Editing a minibinder against a polymerase nucleotidyl transferase domain

The target was a polymerase nucleotidyl transferase domain-containing protein from Synechococcales.

Target sequence: MTSIPPPLVTREALRAFTQRLVEHLAPQKVILFGSQARGRARWDSDADILVVMPFEGSSFEQRLTMLQVGASSFPVDLLLCRPEAAAQRYDWGDPFIREALDHGEVLHG

Starting minibinder: MNKFEKYKLKFITEVLEVVGQPRRFKKIRRIHDELMEAIVDNEGDPELAKGLNELYKDVVAYLQ

The predicted pose of the binder on its target:
């Protein structure tokens, strides 16, 4: 009989990923959103994670640093925002920021 | 073309490419992220950044 593999993303893995970010980078918020937070994830679904923190330099390079620090064993899609950018995108109706901030599962902050 | 017109052409092209495709949430998120990065990258040019802010709001409204 064909069986579905165990999910790649678990709450235990999310907590470990979040704890490593908190220890090394001190983010203001870490929020799970998307299919994982809605309870509609498939076994192979990635984790959509909003991280709100101040940072200097490019968003792209900061995201790479966060992926290295988090050392995830699961696929992660990071949405990284400075605090002021997160507020502004929310006010402007960005659906991904609004979903995360309004309905997401808070992992930290 | 000036810098704003180059950005506008880039993002309008990406928007039009996505509209014809179903279930393109990751592509839409990428467009929003790239626009925000363009705004941050050009914060030293207030007139350009202001134009990009307006473009961002237009893109968000159009893709809802």
């Amino acid at each position: 009989m064909t069986s579905i593999p165990p999910p790649l993303v678990t709450r235990e893995a999310l907590r470990a990923f979040t704890q490593r970010l908190v220890e090394h980078l001190a983010p203001q918020k870490v929020i799970l959103f998307g299919s994982q937070a809605r309870g509609r994830a498939r076994w192979d679904s990635d984790a959509d994670i909003l991280v709100v923190m101040p940072f200097e330099g490019s968003s792209f390079e900061q995201r790479l640093t966060m992926l290295q620090v988090g050392a995830s064993s699961f696929p992660v899609d990071l949405l990284l925002c400075r605090p002021e950018a997160a507020a502004q995108r929310y006010d402007w109706g960005d659906p991904f920021i609004r979903e995360a901030l309004d309905h997401g599962e808070v992992l930290h902050g | 073309m000036n810098k704003f017109e180059k950005y506008k052409l880039k993002f309008i092209t990406e928007v039009l490419e996505v509209v014809g495709q179903p279930r393109r949430f990751k592509k839409i998120r990428r467009i929003h992220d790239e626009l925000m990065e363009a705004i941050v990258d050009n914060e030293g040019d207030p007139e350009l950044a202001k134009g990009l802010n307006e473009l961002y709001k237009d893109v968000v409204a159009y893709l809802q």

All structures and changes in binding described here were predicted by computation, and none was measured.

The first round made the edit Lys26Met in the binder's second helix, where the lysine formed salt bridges with the target's Asp46 and Asp77. The edit was predicted to be harmful, and the starting design remained the baseline, the best design so far. The variant could not be placed reliably on the target. Methionine is about as long as lysine but uncharged, so this acidic patch probably needed the positive charge.

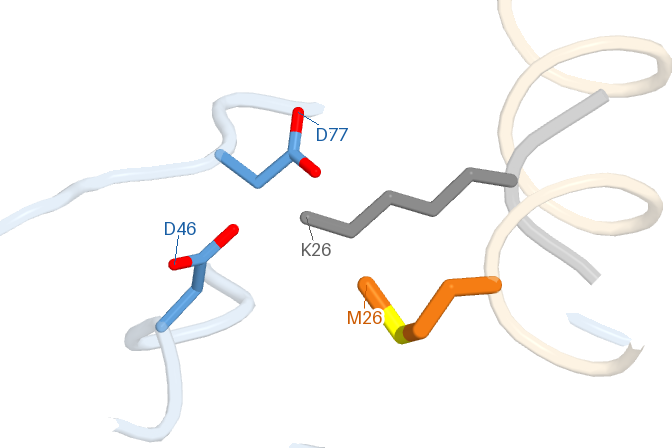
Lys26Met near the target's Asp46 and Asp77, with the old side chain gray, the new one orange and target residues blue. Only one of the repeated predictions is pictured each time, with dashes for its possible hydrogen bonds; a bond that most other predictions lack is treated as absent in the text.

The second round combined Met36Ile and Tyr56Phe. Met36, in the second helix, rested against the target's Arg89. Tyr56, in the third, lay against the target's Arg89 and Trp92 and hydrogen-bonded to Arg89 and Asp94. The pair was expected to hurt and was dropped. With the binding position now uncertain, neither the branched isoleucine nor the missing hydroxyl could be singled out.

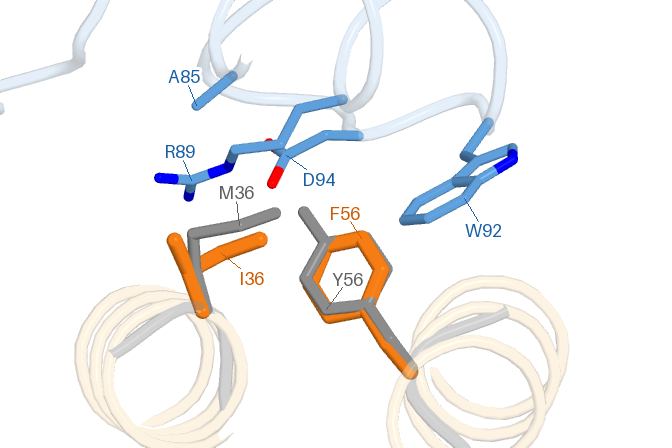
Met36Ile and Tyr56Phe, laid onto the earlier pose, with the target's Ala85, Arg89, Trp92 and Asp94.

Round three tried Tyr56Asp alone, replacing the ring that met the target's Arg89, Trp92 and Asp94. The predicted effect was negative, and the baseline stood. No dependable complex emerged. A short carboxylate may have covered Trp92 poorly while bringing a like charge toward Asp94.

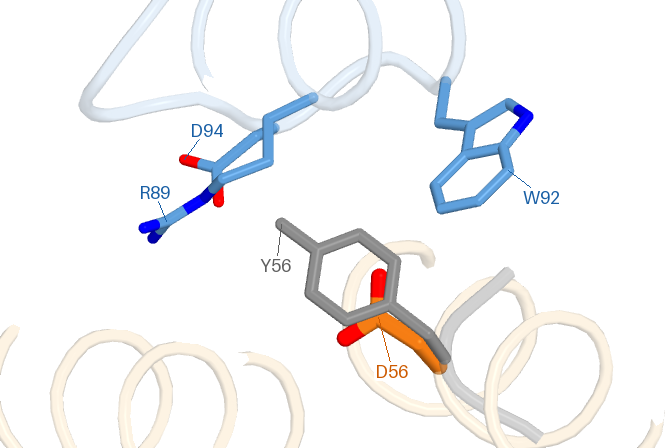
Tyr56Asp, laid onto the earlier pose, with the target's Arg89, Trp92 and Asp94.

In round four, Tyr56Thr exchanged the same ring and its contacts for a small side chain with a hydroxyl. This variant was less likely to bind, by the model, and was set aside. Its placement was also unresolved. Threonine was perhaps too short to reach the surface that tyrosine had covered.

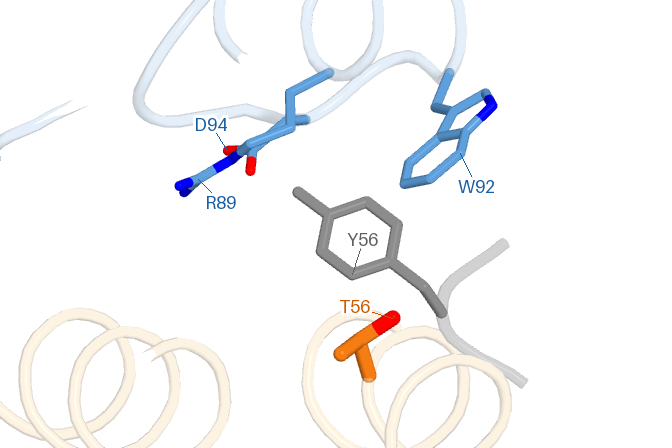
Tyr56Thr with the target's Arg89, Trp92 and Asp94.

Round five made His32Glu in the second helix, where the histidine lay against the target's Pro95 and Phe96. The edit was expected to reduce affinity and was not kept. The model found no convincing arrangement, plausibly because a carboxylate suited these nonpolar rings poorly and would sit near the target's Asp94.

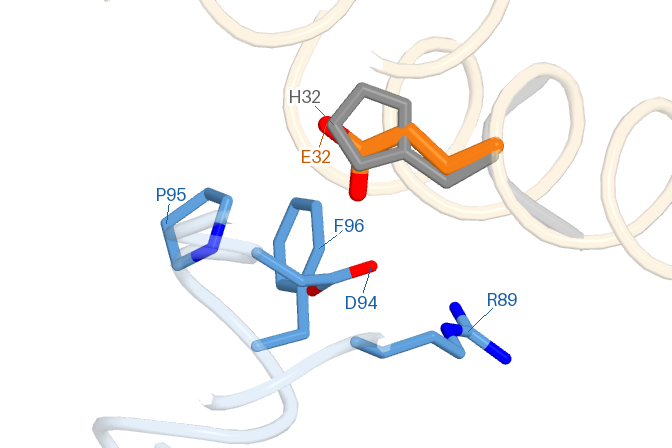
His32Glu, laid onto the earlier pose, with the target's Arg89, Asp94, Pro95 and Phe96.

Round six introduced Tyr56Met, again removing the tyrosine that engaged the target's Arg89, Trp92 and Asp94. It was predicted to be helpful and became the baseline. Met56 kept only the contact with Trp92, while the binder's His32 gained a hydrogen bond to the target's Asp94 and contact with Leu79. The binder's Ile28, Asp33 and Asn53 lost contacts. Tyrosine's hydrogen bonds were evidently dispensable, and a long, flexible, nonpolar chain seemed to fit better than a ring or a short polar group.

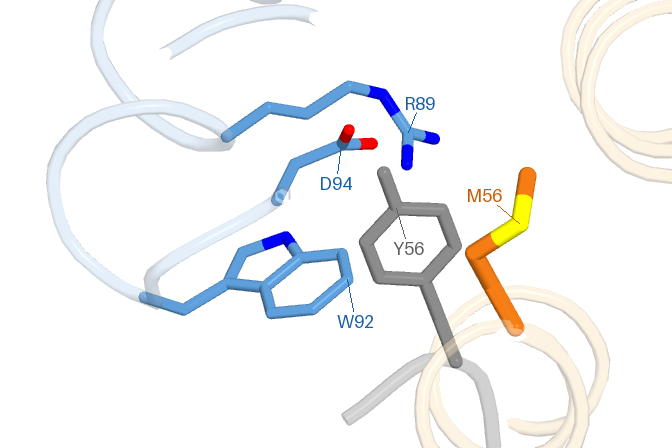
Tyr56Met with the target's Arg89, Trp92 and Asp94.

In round seven, Asp41Glu lengthened a second-helix residue that only grazed the target's Ser58 and Ser59. The edit was expected to enhance affinity and was carried forward. Glu41 found no lasting partner, although the binder's Arg29 settled against the target's Asp77 and its Arg23 came near the like-charged target Arg42. These contacts did not clearly explain the gain; glutamate's greater preference for helices may have contributed.

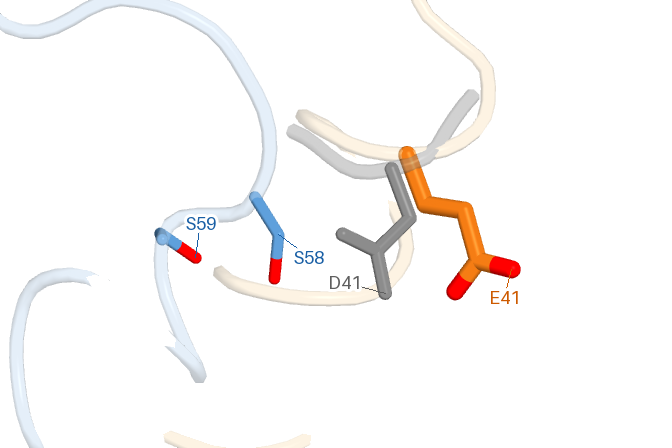
Asp41Glu with the target's Ser58 and Ser59.

Round eight tested Val60Ile in the third helix, where valine touched the target's Pro95. The predicted effect was strongly negative, so valine stayed. The binder no longer had a well-defined position, suggesting that there was little room here for even one more carbon.

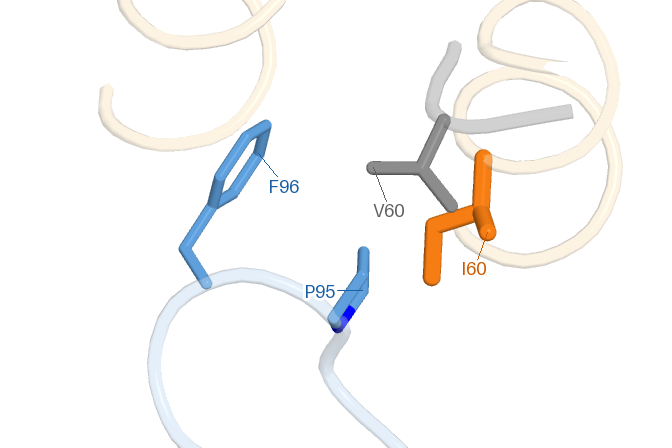
Val60Ile with the target's Pro95 and Phe96.

Round nine paired Thr13Ser with Asp33Trp. Thr13, in the first helix, had no regular contact with the target, and Asp33, in the second, merely brushed the target's Arg63, Leu78 and Leu79. The pair was expected to help, and both edits entered the baseline. The binder shifted, with Trp33 nestled among the target's Leu50, Leu79, Leu80, Cys81, Arg89, Phe96 and Ile97 and hydrogen-bonded to the backbone of Leu80. Ser13 stayed off the interface. An indole suits such a site, offering a broad nonpolar face and a hydrogen-bond donor, so tryptophan was the likelier cause, though it was not tested alone.

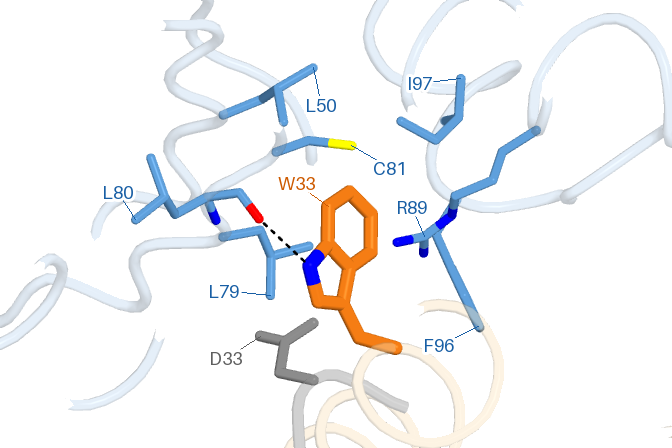
Asp33Trp with the target's Leu50, Leu79, Leu80, Cys81, Arg89, Phe96 and Ile97.

In round ten, Glu34Lys reversed the charge of a second-helix residue with no sustained target contact. The variant was much less likely to bind, by the model, and was discarded. Lys34 had no partner either, but the binder moved. Its Lys26, Arg29 and Arg30 lost packing against the target's Asp46, Phe33 and Arg63, respectively, while its His32 and Met36 gained contacts. The effect was presumably indirect, perhaps from extra positive charge on an already basic stretch of helix.

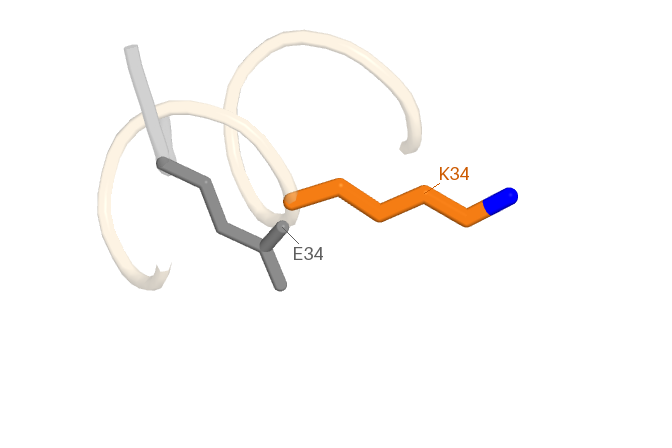
Glu34Lys, with no target residue close enough to draw.

Round eleven combined Lys8Arg in the first helix and Ala38Ser in the second, neither at a position in steady contact with the target. Together they were predicted to be harmless but no improvement, and the baseline was retained. Both new residues stayed clear of the interface, which probably accounted for the indifference.

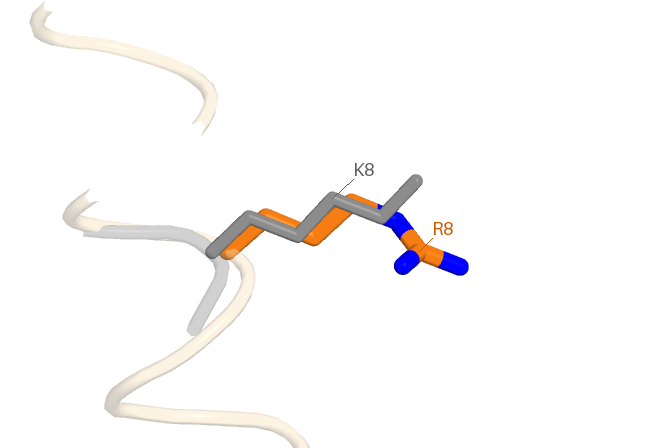
Lys8Arg, with no target residue close enough to draw.

Round twelve made Arg29Lys and Glu37Asn, both in the second helix. Arg29 formed salt bridges with the target's Asp48 and Asp77 and lay against Phe33 and Phe96, while Glu37 hydrogen-bonded to the target's Ser59. The pair was expected to reduce affinity sharply and was rejected. No trustworthy binding geometry remained. Lysine lacks the flat guanidinium group that can span carboxylates and lie on aromatic rings, and asparagine is shorter than glutamate and uncharged; either change could have been responsible.

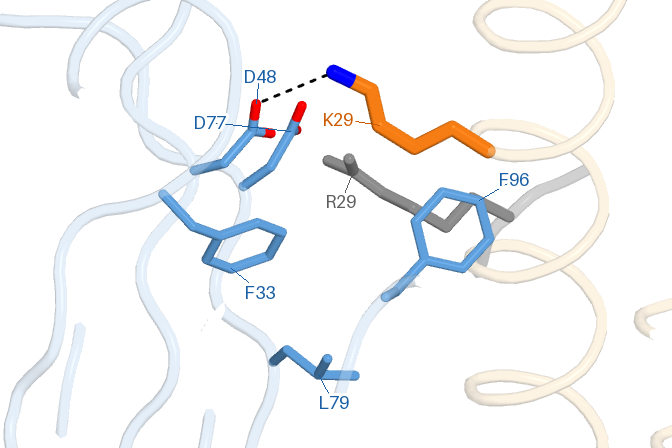
Arg29Lys with the target's Phe33, Asp48, Asp77, Leu79 and Phe96.

Round thirteen brought Gly44Asn, in a loop, together with Ala61Asp, in the third helix. Neither original residue consistently touched the target. The predicted effect was neutral, and the edits were left behind. The new side chains also lacked partners, and an added contact between the binder's Val40 and the target's Ala85 brought no evident benefit.

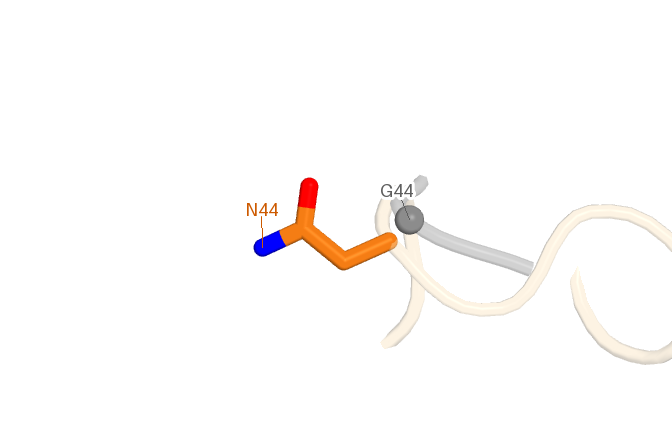
Gly44Asn, with no target residue close enough to draw.

In round fourteen, Asn42Lys in the second helix and Gln64Arg at the binder's C-terminus replaced two residues without stable target contacts. This variant was more likely to bind, by the model, and became the baseline. Neither new residue engaged the target, but the binder's Glu41 gained a salt bridge with the target's Arg82, its Val40 met Ala85 and its Pro46 met Trp92. Contacts from the binder's Phe25, His32 and Met36 were lost. A small readjustment may have produced the gain, which could not be assigned to either edit.

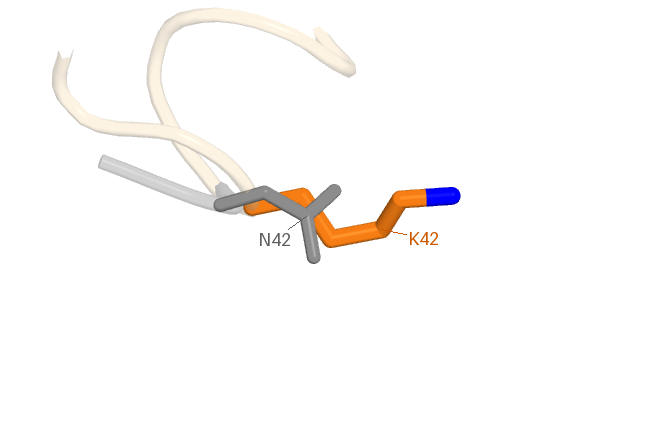
Asn42Lys, with no target residue close enough to draw.

Round fifteen made Gly51Phe and Lys57Leu in the third helix. Gly51 lay off the interface, whereas Lys57 leaned on the target's Pro95. The predicted effect was positive, and both were adopted. Leu57 kept that contact, and Phe51 made none with the target. Leucine may have matched the nonpolar proline better, or replacing glycine may have steadied the helix.

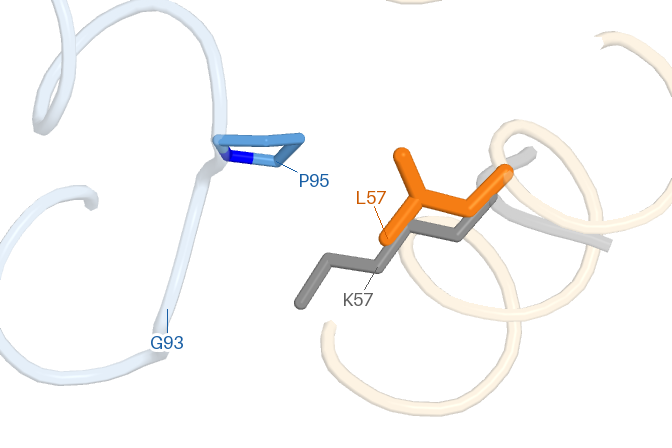
Lys57Leu with the target's Gly93 and Pro95.

Round sixteen combined Gly44Asn with Met56Tyr. The loop glycine by now skimmed the target's Trp92, and Met56 sat against the target's Pro95 and Phe96. The pair was expected to hurt, leaving the baseline unchanged. Asn44 lightly touched the target's Gln88 and Trp92, and Tyr56 kept methionine's partners. The binder's His32 regained the target's Pro95, but its Leu57 lost Pro95 and its Val40 lost Gln88. Since Gly44Asn had been tolerated in another pairing, the rigid tyrosine was the likelier cause, in keeping with round six.

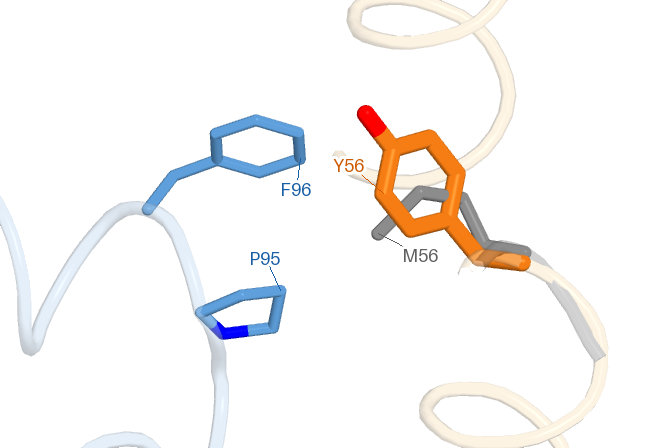
Met56Tyr with the target's Pro95 and Phe96.

The best design overall came from round fifteen and carried Thr13Ser, Asp33Trp, Asp41Glu, Asn42Lys, Gly51Phe, Tyr56Met, Lys57Leu and Gln64Arg. It was predicted to bind far better than the starting design, with a confidently modelled interface.

Final sequence: MNKFEKYKLKFISEVLEVVGQPRRFKKIRRIHWELMEAIVEKEGDPELAKFLNELMLDVVAYLR

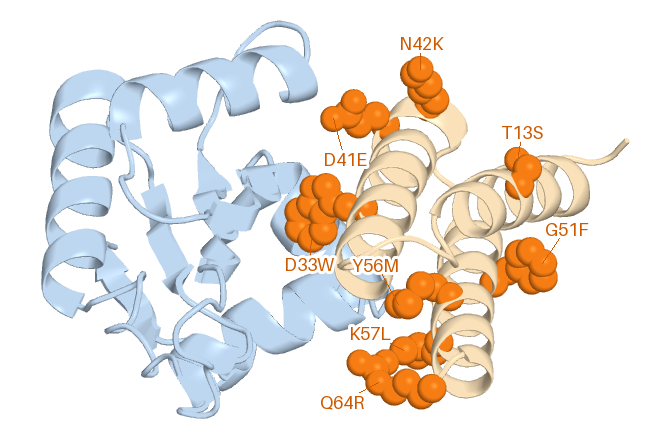
The final complex, with the target pale blue, the binder pale orange and side chains that differ from the start as orange spheres.

The predictions favored a binder whose second helix offered both positive charge and a large aromatic group. The binder's Arg23, Lys26, Arg29 and Arg30 paired with the acidic patch formed by the target's Asp46, Asp48 and Asp77. Its Trp33 occupied the largely nonpolar site around the target's Leu79, Phe96 and Ile97, with His32 against Phe96. Farther along, the binder's Met36 and Val40 covered the target's Arg89, while its Glu37 and Glu41 supplied polar links to the target's Ser59 and Arg82. On the third helix, the model preferred flexible methionine at position 56 and, as part of a paired edit, leucine at 57, both against the target's Pro95, with the binder's Pro46 and Ala49 against the target's Trp92.

The predictions argued against removing the charge at binder position 26, placing an acid at 32, using a short polar residue or tyrosine at 56, enlarging Val60, or changing Arg29 and Glu37 together. They also disfavored lysine at 34, even though that position made no steady contact with the target.